Student: What is the target, and where does the binder sit?

Tutor: It is Alba, a DNA/RNA-binding protein from the DPANN group. The binder, a nanobody, is modelled against a largely hydrophobic helical surface and an adjoining loop.

Student: Here is the target: MPENKPENDNVVLIGKKPTIGYVLAVLTQLSQGAKEVVIRARGKQIARAVTVLELLKRKYRPDIKTKSITTSTEDVPKEDGKVTKVSAIEIIVEA

And the starting nanobody: QVQLVESGGGLVQPGRSLRLSCAASGYGSEILLMAWYRQAPGKQRELVASINIFGSTNYADSVKGRFTISRDNGKNTVYLQMNSLKPEDTAVYYCNVRATPYWGQGTQVTVSS

Predicted complex (target, then binder):
């Protein structure tokens, strides 16, 4: 069953910036009191999301707990009004 | 074994300054984020300031312009320069690294006439 999202999401959206910046974004959210941080990525960025999690676990916050990892397919509108489907991941970590 | 040692607290009059230090030891890799928190009696612990490995800082609104966080990456040491102290700054101050949930004893800062 899907878990309810918190009202004030602490979400890190993985893009093309350096991976360490996303690791820092997770740590920054935790430092500001977030109990959970949600890491999201689509398509090619899914590998980077997994890399962010593994860097936290292996190196930069080894006591971090992985609450859940889920995958999905998202509908993304194209220029012509048609919809394309992309793979997505959601990783929830706890403080 | 990792250790965090806070120092520099004390009793001071309003308007005076203190400088806090925290030395982190036993860490096997670079420390991406270092921070100071404080907790007054009966209140929740709050973030005062943070600094990342690239030198970017964040401050609680209540301390902006009065407090300065800095770090010495060669020594894994974080500092908090506290100027223009007010009675509202009275608290136990804790350093923290990597946003971990583990806390030491802290250092007491008391601002009182």
């Amino acid at each position: 069953m899907p878990e309810n999202k918190p009202e004030n999401d602490n979400v890190v959206l993985i893009g093309k910036k350096p991976t360490i910046g996303y690791v820092l974004a997770v740590l920054t959210q935790l430092s500001q009191g977030a109990k959970e941080v949600v890491i999201r990525a689509r398509g090619k960025q899914i590998a980077r999301a997994v890399t962010v999690l593994e860097l936290l676990k292996r190196k930069y916050r080894p006591d971090i707990k992985t609450k859940s990892i889920t995958t999905s397919t998202e509908d993304v509108p194209k220029e012509d009004g048609k919809v394309t489907k992309v793979s997505a991941i959601e990783i929830i970590v706890e403080a | 074994q990792v250790q965090l040692v806070e120092s520099g607290g004390g009793l001071v009059q309003p308007g005076r300054s203190l400088r806090l230090s925290c030395a982190a030891s036993g860490y096997g890799s670079e420390i991406l984020l270092m921070a100071w928190y404080r907790q007054a009696p009966g209140k929740q612990r709050e973030l005062v300031a943070s600094i990342n490995i690239f030198g970017s800082t964040n401050y609680a609104d209540s301390v902006k312009g009065r407090f300065t966080i800095s770090r010495d990456n060669g020594k894994n040491t974080v500092y908090l320069q506290m100027n223009s102290l007010k009675p509202e700054d009275t608290a136990v101050y804790y350093c923290n690294v990597r946003a971990t949930p583990y806390w030491g004893q802290g250092t007491q800062v008391t601002v009182s006439s």

Tutor: Numbering is sequential along each chain, not an antibody scheme. Every structure and binding outcome here is a computed prediction, not a measurement.

Student: The first mutant is L to Y at position 33, in CDR1, where leucine touches target L27. What's the predicted effect on binding?

Tutor: Negative, strongly. No reliable pose emerges, perhaps because the ring fits poorly against the helix.

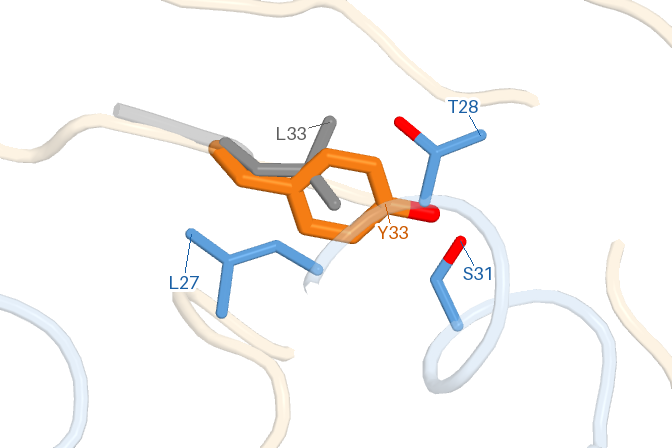
L to Y at 33, overlaid on the earlier pose near target L27, T28 and S31, with the old side chain gray, the new orange and the target blue. Dashes in these pictures mark polar contacts in a single prediction; some don't hold up in repeat predictions, and the text doesn't count them.

Student: Do S to E at position 29 and R to E at position 98 compromise recognition? Serine touches target K59; arginine, in CDR3, meets target Y60 and R61.

Tutor: No, predicted recognition improves, making this the current lead. Binder E29 has no steady contact, E98 lies against target L27 and Y60, and binder P101 reaches target D63. Removing positive charge near target R61 may help, but neither edit is isolated.

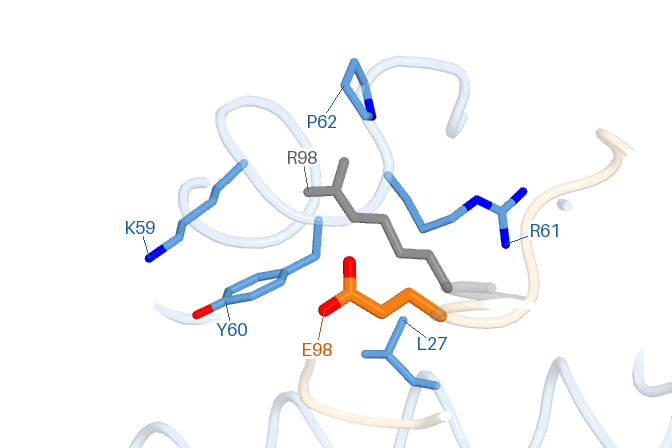
R to E at 98, with target L27, Y60 and R61.

Student: Before I order A to L at position 99 and T to I at position 100, do they hurt binding? Alanine touches target L30 and S31, and its backbone hydrogen-bonds to target R61, which threonine also touches.

Tutor: Yes, predicted binding suffers badly, with no dependable pose. Alanine's space may be too tight for leucine, though either edit could be responsible.

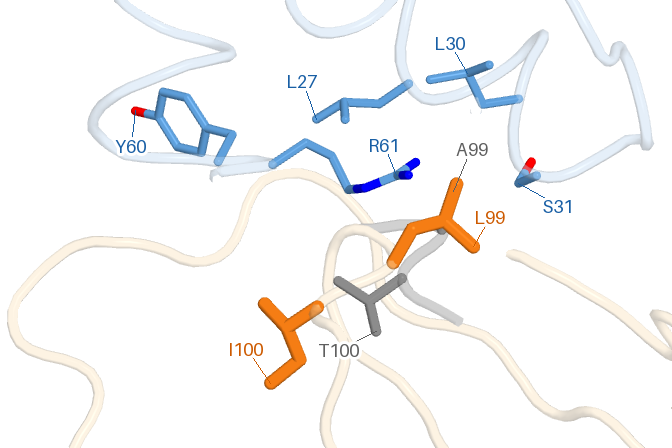
A to L at 99 and T to I at 100, with target L30, S31 and R61.

Student: What's the effect of E to L at position 29, where glutamate has no steady partner?

Tutor: Neutral, as predicted, so the current lead keeps glutamate. Leucine finds no lasting contact either, suggesting a peripheral position.

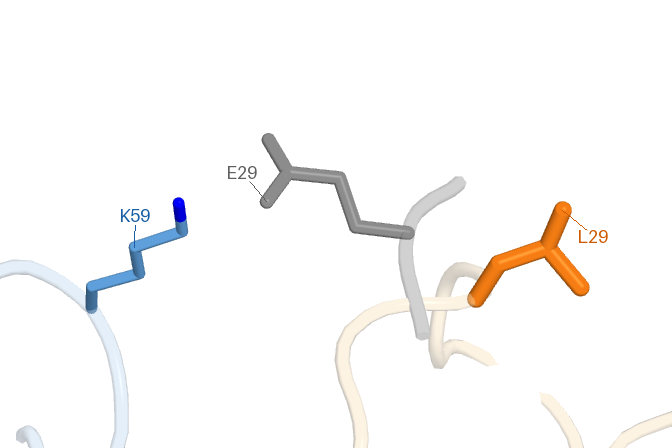
E to L at 29, with target K59.

Student: Does L to A at position 33 compromise recognition? Here leucine touches target L24 and L27.

Tutor: Yes, predicted recognition is severely compromised, and placement becomes uncertain. Since tyrosine also fares badly, leucine's particular size and shape probably matter.

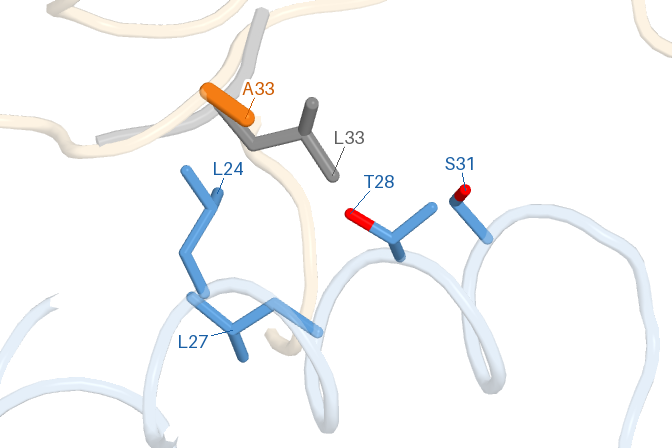
L to A at 33, overlaid near target L24 and L27.

Student: Would L to W at position 32 with T to Y at position 100 hurt binding? Leucine nestles among target I20, V23, L27 and Y60; threonine touches target R61.

Tutor: Yes, predicted binding drops sharply, without a credible pose. Tryptophan may overfill that hydrophobic patch, but tyrosine could contribute.

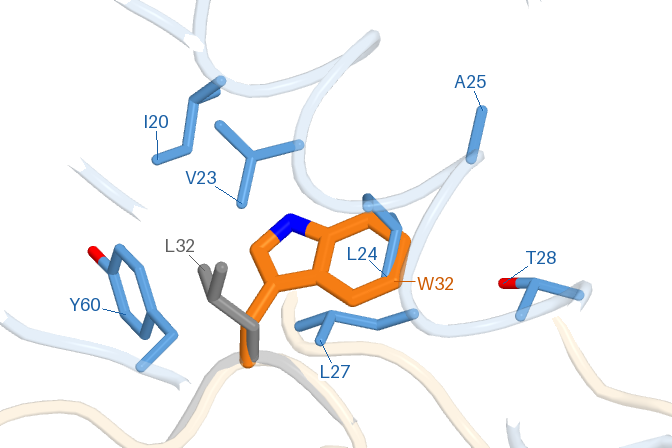
L to W at 32, overlaid near target I20, V23, L27 and Y60.

Student: What's the effect of E to N at position 98, where glutamate touches target L27 and Y60?

Tutor: Positive in the predictions, and it becomes the current lead. Asparagine touches only target L27, while binder E29 meets target K59. A neutral side chain may cost less to shield from water beside leucine.

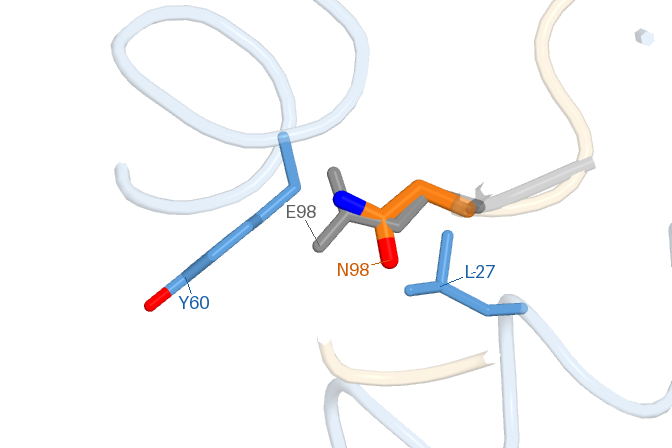
E to N at 98, with target L27 and Y60.

Student: Do L to P at position 32 and L to Y at position 33 compromise recognition? The first leucine covers target I20, V23, L27 and Y60; the second touches target L27.

Tutor: Yes, the predicted loss is large. Tyrosine touches target L27 and T28 and hydrogen-bonds to target S31, but proline retains only target Y60. The new bond apparently cannot offset the lost hydrophobic packing.

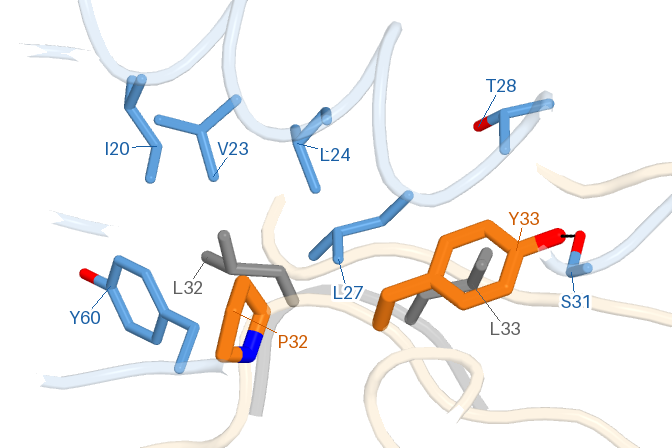
L to P at 32 and L to Y at 33, with target I20, L27, S31 and Y60.

Student: Before ordering, do N to L at position 52, N to I at position 98 and A to Y at position 99 hurt binding? The old residues touch target L24, L27, and L30, S31 and R61, respectively.

Tutor: Yes, predicted binding suffers greatly, with no trustworthy pose. Crowding at 99 is plausible, but the edits cannot be separated.

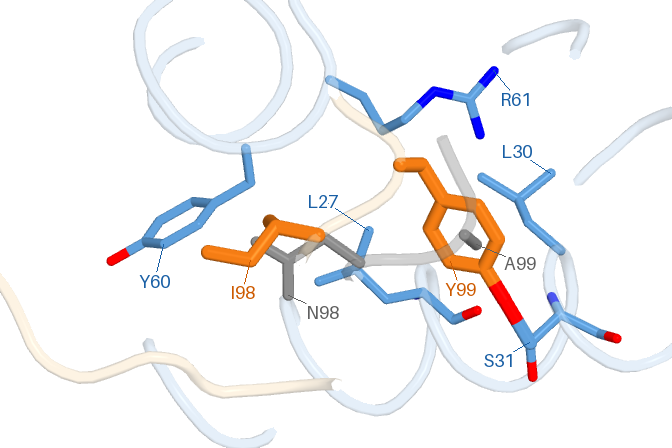
A to Y at 99 and N to I at 98, with target L27, L30 and S31.

Student: What's the effect of L to P at position 33, where leucine rests on target L27?

Tutor: Strongly negative, in prediction, and no pose is convincing. Proline likely loses leucine's fit and may also distort the backbone.

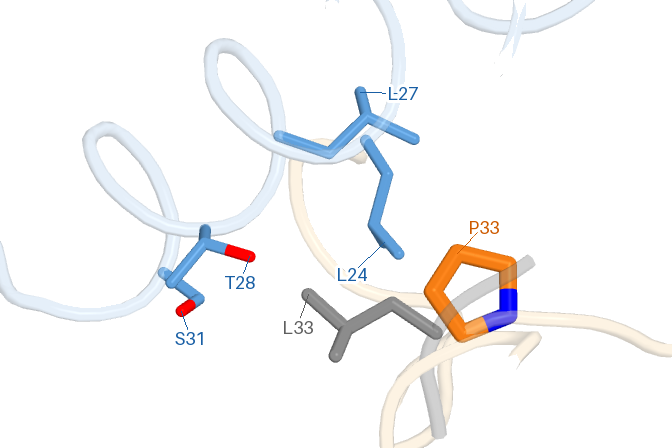
L to P at 33, overlaid near target L24 and L27.

Student: Do L to V at position 32, F to S at position 54 and P to I at position 101 compromise recognition? Leucine covers target I20, V23, L27 and Y60, phenylalanine in CDR2 touches target L24, and proline meets target D63.

Tutor: Yes, predicted recognition weakens. Valine keeps only target Y60, and serine has no steady contact. Isoleucine adds a backbone hydrogen bond to target D63, but the reduced hydrophobic coverage probably outweighs it.

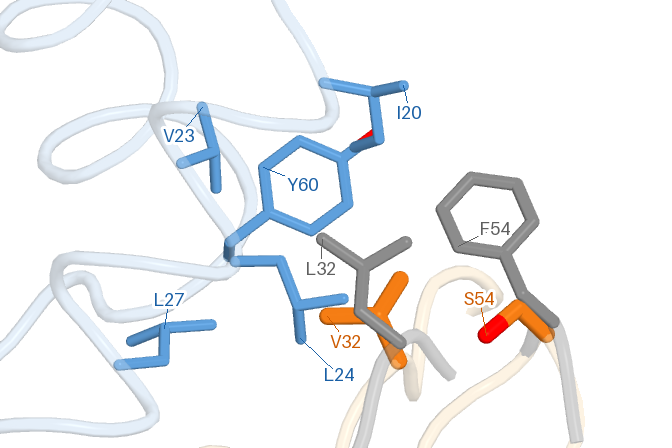
L to V at 32 and F to S at 54, with target I20, L24 and Y60.

Student: Would L to W at position 32 with A to Q at position 99 hurt binding? Leucine sits among target I20, V23, L27 and Y60, and alanine against target L30, S31 and R61.

Tutor: Yes, predicted binding suffers heavily, leaving the pose unresolved. Both edits add bulk where space may be scarce.

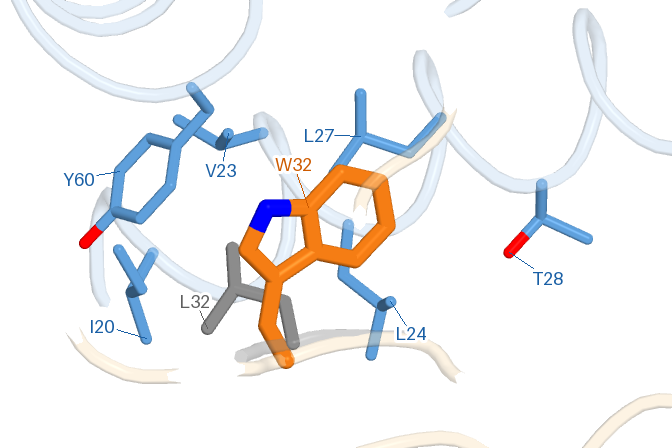
L to W at 32, overlaid near target I20, V23, L27 and Y60.

Student: What's the effect of N to F at position 58, N to L at position 98 and T to G at position 100? The old residues graze target Q32, touch target L27 and touch target R61, respectively.

Tutor: Positive, by prediction, and all three enter the current lead. Binder L98 lies against target Y60 and R61, with a backbone hydrogen bond to the latter, while binder F58 and G100 only brush the target. Binder E30 now hydrogen-bonds to target Y60, and binder L32 and F54 gain target L24 and I20, respectively. The interface may settle more snugly, though no single edit can take credit.

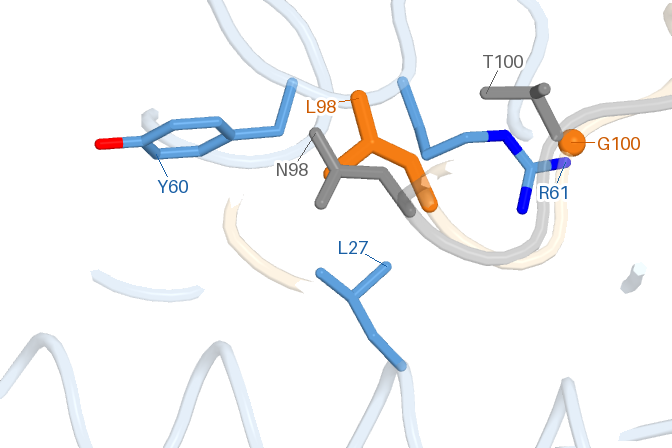
N to L at 98 and T to G at 100, with target L27, Y60 and R61.

Student: Do L to R at position 32, F to A at position 58 and A to M at position 99 compromise recognition? Leucine touches target I20, L24, L27 and Y60, phenylalanine grazes target Q32, and alanine meets target L30, S31 and R61.

Tutor: Yes, severely in the predictions, with no reliable placement. Burying arginine's charge or crowding position 99 could each explain it.

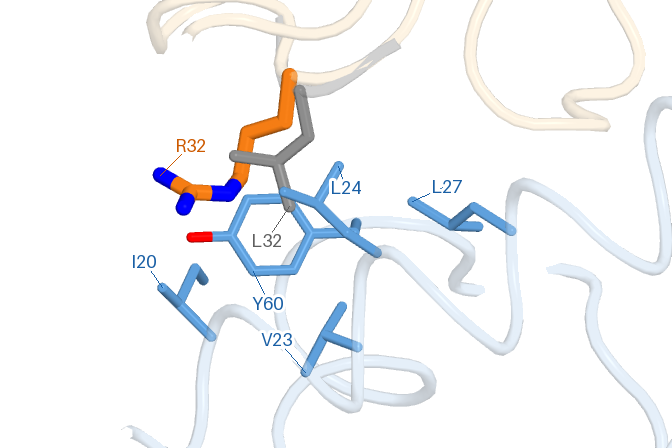
L to R at 32, overlaid near target I20, L24, L27 and Y60.

Student: Before I order F to Y at position 58, L to D at position 98 and P to D at position 101, do they hurt binding? The old residues graze target Q32, engage target Y60 and R61, and touch target D63, respectively.

Tutor: Yes, predicted binding suffers. Tyrosine still only grazes, and binder D98 touches just target L27, losing the backbone bond. Binder D101 sits near target D63, where like charges probably repel.

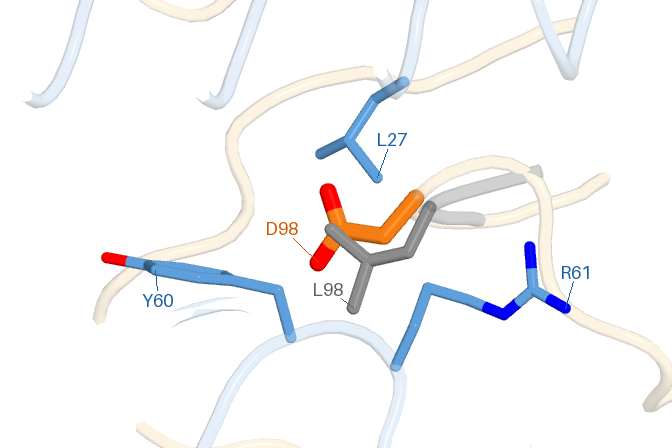
L to D at 98, with target L27, Y60 and R61.

Student: What's the effect of L to V at position 33, F to I at position 58 and P to A at position 101? The old residues touch target L27, graze target Q32 and touch target D63, respectively.

Tutor: Strongly negative, as modelled. Valine keeps target L27, isoleucine rests on target Q32, and alanine skims target R61 and D63. Binder E30 loses its hydrogen bond, but other contacts appear, so contacts alone don't explain so large a drop.

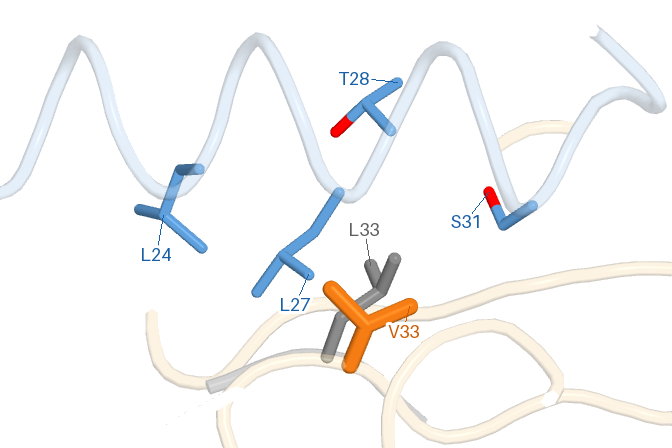
L to V at 33, with target L24 and L27.

Student: Which design is best overall?

Tutor: The current lead, with E29, F58, L98 and G100, has far better predicted binding than the start and a confidently modelled interface: QVQLVESGGGLVQPGRSLRLSCAASGYGEEILLMAWYRQAPGKQRELVASINIFGSTFYADSVKGRFTISRDNGKNTVYLQMNSLKPEDTAVYYCNVLAGPYWGQGTQVTVSS

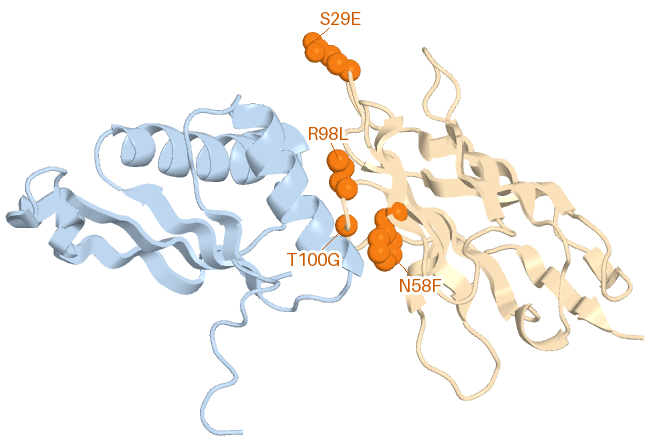
The final complex, target pale blue and binder pale orange, with changed side chains as orange spheres.

Student: So what does this target want?

Tutor: The predictions favor binder leucines at 32 and 33 over the hydrophobic patch around target L27, supported by binder N52 and F54 at target L24. They favor a small alanine at 99 against target L30 and S31, and an uncharged residue at 98, with leucine in the best design; both backbones hydrogen-bond to target R61. Binder E30 and Y37 add hydrogen bonds to target Y60 and S31.

The predictions argue against replacing either CDR1 leucine, enlarging 99 or placing an acid at 101 beside target D63. The evidence is firmest at 33, since edits at 32, 99 and 101 always come with others.